# Fitting a nanobody to an acidic site on a NIPSNAP protein

A surface rich in carboxylates poses a chemical problem: covering them strips away water, so a binder must offer replacement partners while also fitting any nonpolar groups nearby. This site on a NIPSNAP protein from Micromonospora mixed aspartate and glutamate with arginines and aromatic rings.

Target sequence: MLKGLPEVVGVQVVGVLDFYDGPLDGLALYEGHEYWFAAVPEWITGAQVSEPRVLVLHEITAEQAARVWGEHRQLTAFAQGEGDREAWARAWDSRTTCDDAPAVGWFYLPPTYVE

Starting nanobody: QVQLQESGGGLVQPGSSLRLSCAASGFTFGGFYMHWVRQAPGKGPEWVSIINRSGGLTNYATSVKGRFSISRDNPSKTLYLQMNSLRPEDSAVYYCARDRSGSGYRYDGEGAYDYRGQGTQVTVSS

Computed backbone of the complex, before any changes:
């Protein structure tokens, strides 16, 4: 399933855009640089609900990271009561994702998410 | 705003093939996992297939695996379902649907998608 991808360690999730019982996609720091992370769907890994979530780390440009941070600020502002649902929906409908950027490795969620 | 329009349905004999299309607009199409869902008369919705953002990862309901193929063309904002070896039990209205979260993490639960089109009718009968 993750053929040819190494496990990587020392990944810090720093900006979560999508969330369902844990982070699904967003930004991570790895070796001093910003990367895109995305969860591998359960139907790909075969993981049981109680097993750790597997995520893939994708290499992105500084420009891509900046766009994602801008979108993160917009979406977070709505969650804090700023703006309306329609504006949030427009931001969500047009948000940047980087799942097709080059994959560099996979990781499990940090221990603070699994405990 | 978000619009999904299915086409390509029809009346065919068992064993036939059909190719469904779904034209998408009003959102970043390549940023979302997409689904096909179908509904036969008098039955609840049945999930059929899912495809990731790039089109490189797919899954299917057991009832259609090996016969149906989902694909997408992100530049033209179009989702496809190639249906081969059609059976009478495949008769349904087919809907394309946008994944609720955009990440396709779980596909078979209630609320797996947030928008669907008007549907296209597929009828397989001798």
């Amino acid at each position: 399933m993750l053929k040819g991808l190494p496990e990587v360690v020392g990944v810090q999730v720093v900006g979560v855009l999508d969330f369902y019982d844990g982070p699904l996609d967003g930004l991570a720091l790895y070796e001093g640089h910003e990367y895109w992370f995305a969860a591998v769907p359960e139907w790909i890994t075969g993981a049981q609900v109680s097993e750790p979530r597997v995520l893939v780390l994708h290499e992105i440009t500084a420009e891509q990271a900046a766009r994602v941070w801008g979108e993160h600020r917009q979406l977070t502002a709505f969650a804090q009561g700023e703006g309306d649902r329609e504006a949030w929906a427009r931001a969500w409908d047009s948000r940047t994702t980087c799942d097709d950027a080059p994959a560099v490795g996979w990781f499990y969620l940090p221990p603070t998410y699994v405990e | 705003q978000v619009q999904l329009q299915e086409s390509g349905g029809g009346l065919v004999q068992p064993g036939s093939s059909l190719r469904l299309s779904c034209a998408a607009s009003g959102f970043t199409f390549g940023g979302f996992y997409m689904h096909w869902v179908r509904q036969a008369p008098g039955k609840g919705p049945e999930w059929v297939s899912i495809i990731n953002r790039s089109g490189g990862l797919t899954n299917y309901a057991t009832s259609v695996k090996g016969r149906f193929s989902i694909s997408r063309d992100n530049p033209s904002k179009t989702l496809y379902l190639q249906m081969n070896s059609l059976r009478p039990e495949d008769s349904a209205v087919y809907y394309c649907a946008r994944d609720r979260s955009g990440s396709g993490y779980r596909y078979d639960g209630e609320g797996a998608y947030d928008y669907r089109g008007q549907g296209t009718q597929v009828t397989v009968s001798s």

All structures and outcomes here were computed, and none was checked by experiment. Residues are numbered sequentially along each chain, without an antibody numbering scheme. Each step was compared with the parent sequence, the best design up to that point.

## Step 1: Phe27Asn and Tyr105Phe

When Phe27Asn and Tyr105Phe were applied, predicted binding weakened. In the parent, Phe27 of CDR1 rested against target Asp93, while Tyr105 of CDR3 lay among target Leu24 and Ala39 through Glu42 and hydrogen-bonded to target Arg53. The variant could not be placed reliably, so the cost of losing the ring at 27 or the hydroxyl at 105 remained unclear.

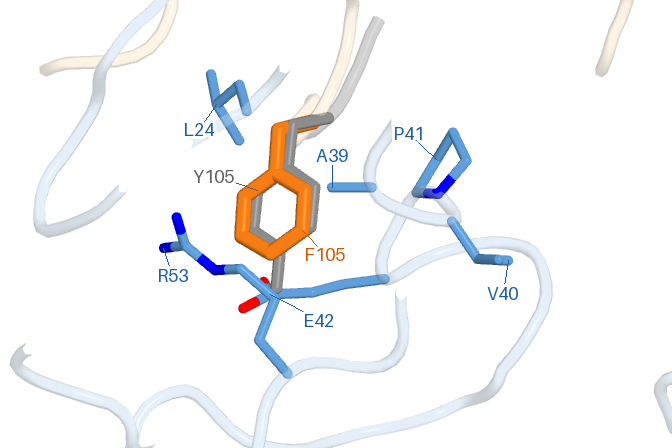
Tyr105Phe, with the old side chain gray, the new one orange, and target residues including Leu24, Glu42 and Arg53 blue. Throughout, dashed lines are the polar contacts of just the one model drawn; a bond that most other predictions lack is treated as absent in the text.

## Step 2: Ser101Gly

In the Ser101Gly variant, the modelled hold on the target was stronger, and this became the parent sequence. The CDR3 serine had only grazed target Asp18, Leu24, Trp92 and Arg95, and glycine grazed all but Leu24. These contacts did not explain the gain, though glycine may have eased the loop's conformation.

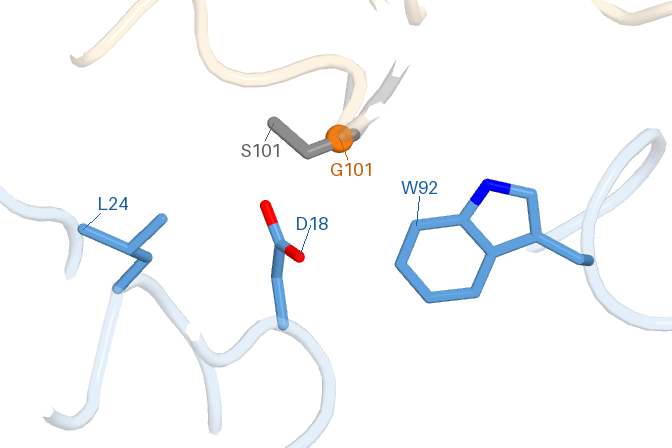
Ser101Gly beside target Asp18, Leu24 and Trp92.

## Step 3: Gly26Arg and Phe27Pro

With Gly26Arg and Phe27Pro in place, the nanobody was expected to bind far worse. Gly26 had brushed target Asp93 and Phe27 had leaned on it, but the variant had no dependable binding geometry. Replacing a flexible glycine and adding a rigid proline may have distorted CDR1.

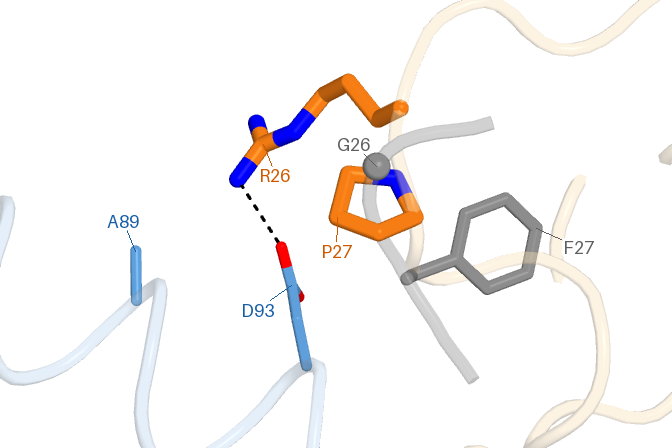
Gly26Arg and Phe27Pro with target Ala89 and Asp93.

## Step 4: Arg53Gln and Tyr105Leu

Applying Arg53Gln and Tyr105Leu greatly weakened predicted binding. The binder's Arg53, in CDR2, had formed salt bridges with target Asp25 and Asp99, which neutral glutamine could not reproduce. Leucine meanwhile removed the ring lying against target Pro41 and its neighbours. No trustworthy complex emerged, and the two effects could not be separated.

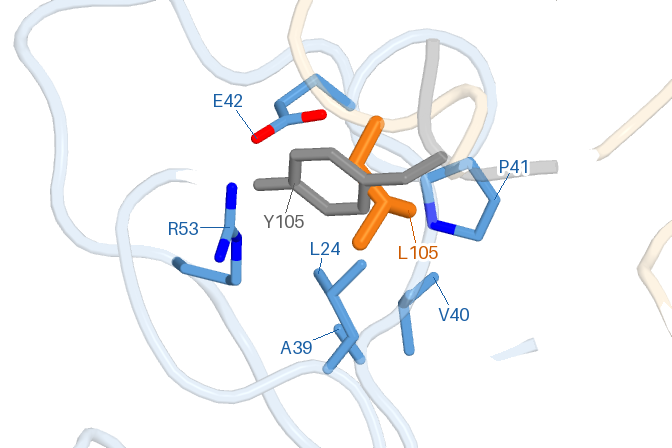
Tyr105Leu with target Leu24, Ala39 through Glu42, and Arg53.

## Step 5: Thr28Asn and Asn52Thr

The Thr28Asn and Asn52Thr variant had a stronger computed grip, and both mutations were carried forward. Asn28 kept the backbone hydrogen bond to target Asp93, settled against target Ser94 and bonded to the backbone of target Arg95. In CDR2, Thr52 met target Trp43, where asparagine had lacked a steady partner. Either addition may have outweighed the loss of binder Tyr105's hydrogen bond to target Arg53.

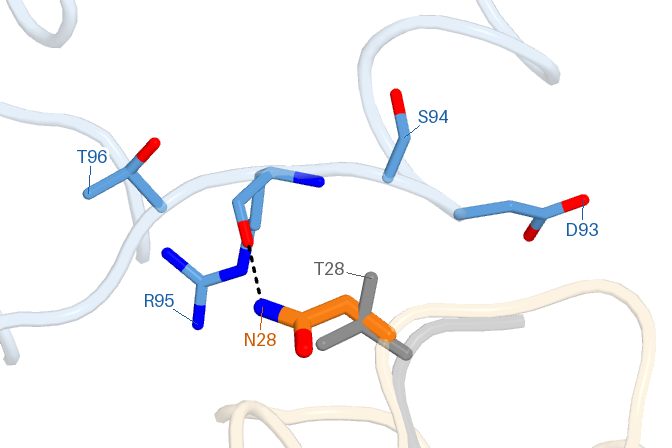
Thr28Asn alongside target Asp93 through Thr96.

## Step 6: Arg98Asn

With Arg98Asn, the nanobody was predicted to bind worse. Arg98 of CDR3 had formed a salt bridge with target Asp93, whereas the shorter, neutral asparagine made no lasting contact. That carboxylate probably benefited from a positive partner long enough to reach it.

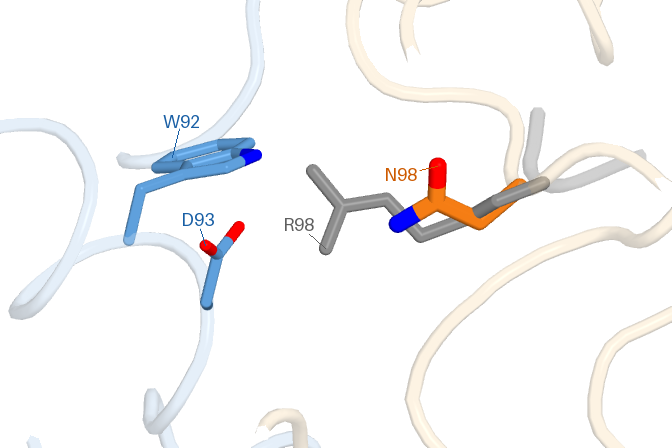
Arg98Asn near target Trp92 and Asp93.

## Step 7: Phe27Ala

When Phe27Ala was introduced, the modelled interaction weakened. Alanine touched target Ser94 instead of Asp93. Binder Val2 and Tyr115 picked up contacts with that aspartate, and binder Tyr105 regained its bond to target Arg53, but these apparently could not replace the ring's broad surface.

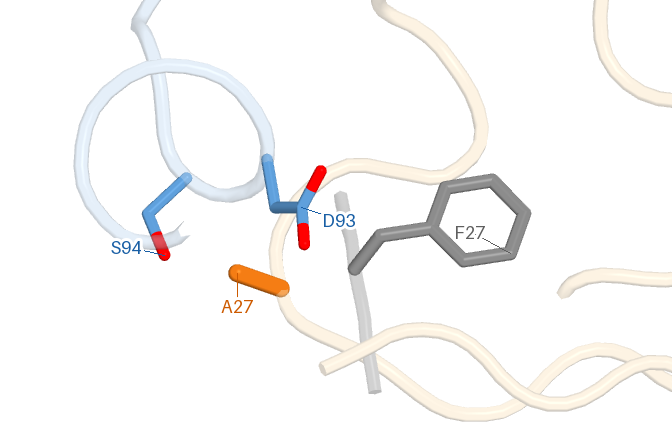
Phe27Ala beside target Asp93 and Ser94.

## Step 8: Gly31His and Arg98Val

In the Gly31His and Arg98Val variant, the predicted hold was far weaker. Gly31 of CDR1 had scarcely reached the target, whereas histidine lay against target Thr96 and Thr97 and hydrogen-bonded to the latter. Valine, however, lost the salt bridge to target Asp93. Step 6 suggested that this loss mattered, although histidine might have carried its own cost.

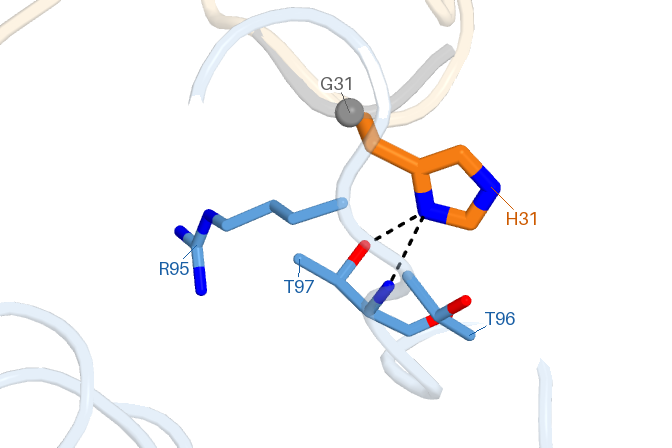
Gly31His with target Arg95, Thr96 and Thr97.

## Step 9: Gly26Asp and Gly31Ile

Carrying Gly26Asp and Gly31Ile, the nanobody was expected to bind much worse. Asp26, like glycine, only skimmed target Asp93. Ile31 pressed against target Arg95 and Thr97, while binder Asn28 lost its packing on target Ser94. Charge repulsion or a reshaped CDR1 could have been responsible.

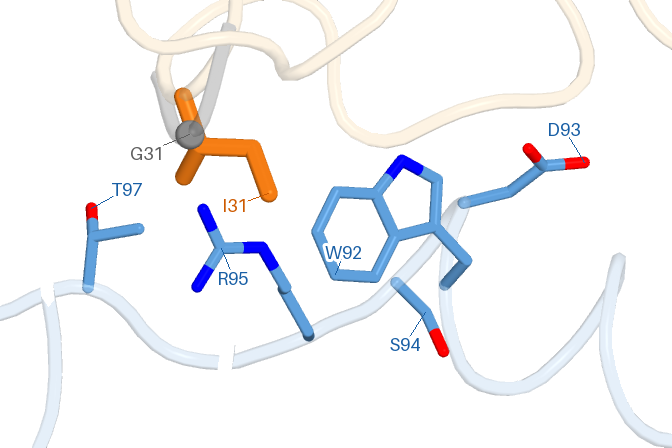
Gly31Ile near target Trp92 through Arg95, and Thr97.

## Step 10: Asn28Asp

When Asn28Asp was applied, computed binding fell sharply. The backbone bond to target Asp93 survived, but the contacts with target Ser94 and Arg95 disappeared. Farther away, binder Arg106 lost its salt bridge to target Asp21 and its packing on target Glu42. Aspartate resembles asparagine in shape, so the likely causes were the missing amide hydrogen-bond donor and a negative charge near target Asp93.

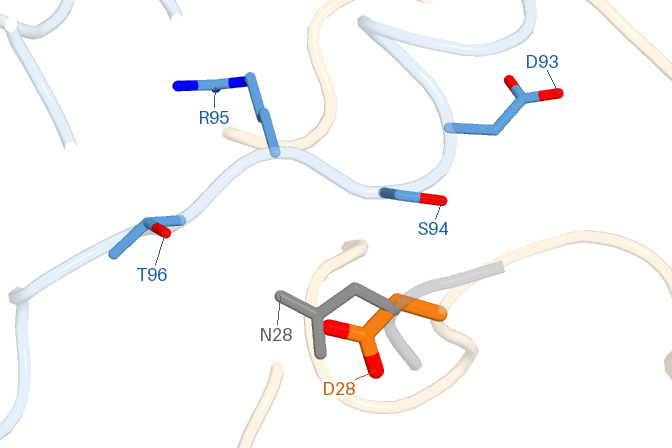
Asn28Asp alongside target Asp93 through Thr96.

## Step 11: Tyr33Phe and Arg53Tyr

The Tyr33Phe and Arg53Tyr variant held the target less well in the prediction. Phe33 preserved CDR1's packing on target Pro41 and Trp43. Tyr53 hydrogen-bonded to target Asp25 and Arg95 and removed a close pairing of positive charges, but gave up the salt bridges to target Asp25 and Asp99. That trade seemed the likelier cause, though neither mutation was tested alone.

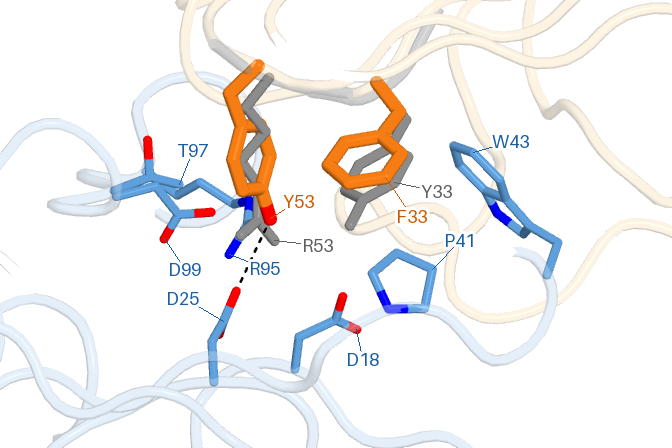
Arg53Tyr and Tyr33Phe with target residues including Asp25, Pro41, Trp43, Arg95 and Asp99.

## Step 12: Arg106Lys and Asp108Arg

With Arg106Lys and Asp108Arg in CDR3, expected binding was about the same, and the parent sequence was retained. Lysine still lay against target Tyr20 and Glu42 but lacked arginine's salt bridges to target Asp21 and Glu42. Position 108 went from brushing target Tyr20 to having no steady contact. Either those bridges contributed little, or the added positive charge compensated on this acidic surface.

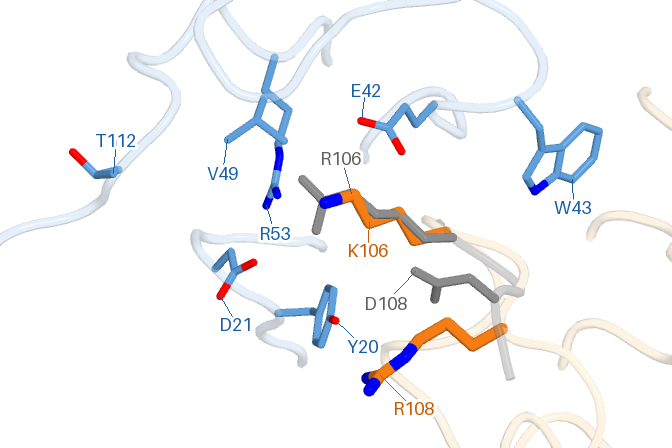
Arg106Lys and Asp108Arg with target residues including Tyr20, Asp21 and Glu42.

## Step 13: Asn28Asp and Arg106Ser

Introducing Asn28Asp and Arg106Ser weakened the modelled interaction. Asp28 only grazed target Asp93, Ser106 made no steady contact, and binder Arg53 lost its bridge to target Asp25. The contacts did not explain why this pair fared less badly than Asn28Asp alone.

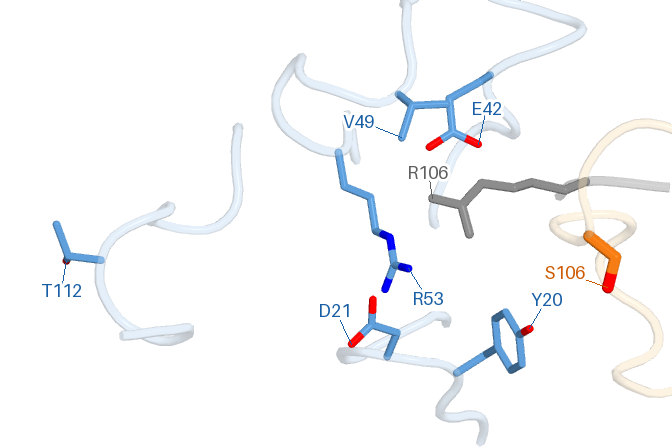
Arg106Ser with target residues including Tyr20, Asp21 and Glu42.

## Step 14: Phe27Tyr and Tyr105Ile

In the Phe27Tyr and Tyr105Ile variant, the predicted hold was stronger, and both mutations joined the parent sequence. Tyr27 kept a ring against target Asp93. Ile105 gave up target Ala39, Val40 and Arg53 but retained packing on target Leu24, Pro41 and Glu42, along with the backbone bond to Glu42. Binder Leu57 also reached target Pro41. A ring at 105 thus appeared dispensable, although neither mutation could be credited alone.

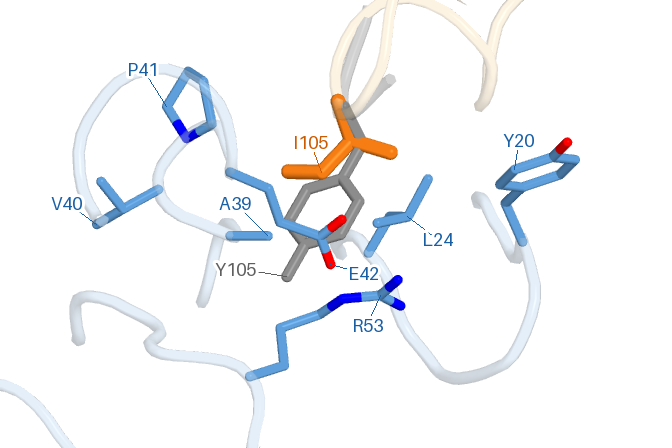
Tyr105Ile among target residues including Leu24, Pro41 and Glu42.

## Step 15: Tyr27Arg and Ile50Arg

With Tyr27Arg and Ile50Arg in place, the nanobody was predicted to bind far worse. Tyr27 had rested on target Asp93, and Ile50 of CDR2 on target Trp43. The variant found no reliable placement. Long, charged side chains may have disrupted this packing despite the site's acidity.

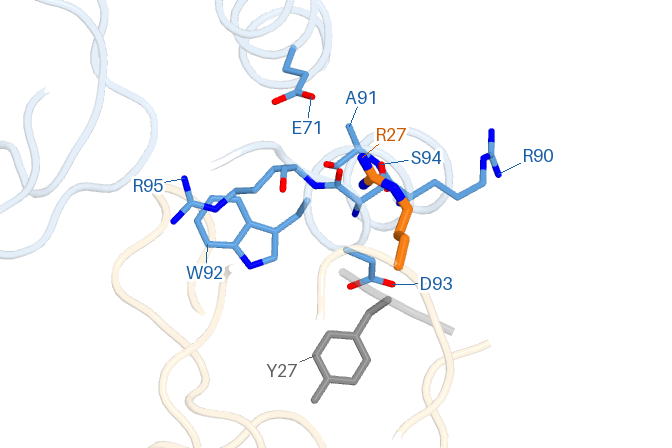
Tyr27Arg, laid onto the earlier design's pose, with target Glu71 and Arg90 through Arg95.

## The resulting design and the target's preferences

The best design came from step 14 and ranked far above the start in predicted binding. It carried Phe27Tyr, Thr28Asn, Asn52Thr, Ser101Gly and Tyr105Ile, and its interface was modelled with confidence.

Final sequence: QVQLQESGGGLVQPGSSLRLSCAASGYNFGGFYMHWVRQAPGKGPEWVSIITRSGGLTNYATSVKGRFSISRDNPSKTLYLQMNSLRPEDSAVYYCARDRGGSGIRYDGEGAYDYRGQGTQVTVSS

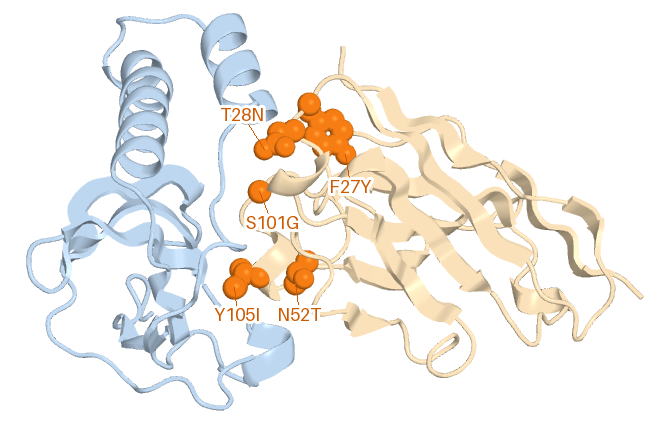
The final complex, with the target pale blue, the binder pale orange, and side chains that differ from the start as orange spheres.

Around target Asp93, the predictions favored an aromatic ring at binder position 27, asparagine at 28 and arginine at 98. They also favored designs keeping binder Arg53 between target Asp25 and Asp99. Target Trp43 was covered by binder Ile50, Thr52, Leu57, Asn59 and Tyr107, all uncharged. In CDR3, glycine was preferred to serine at 101, isoleucine at 105 supplied nonpolar packing and a backbone bond, and a long basic side chain at 106 lay against target Tyr20.

The predictions disfavored aspartate at 28, removing the ring at 27 and losing the charge at 98. On evidence from paired mutations only, they also argued against replacing the glycines at 26 and 31 or putting arginine at 50. Positive charge appeared useful where it reached a particular carboxylate without displacing good packing.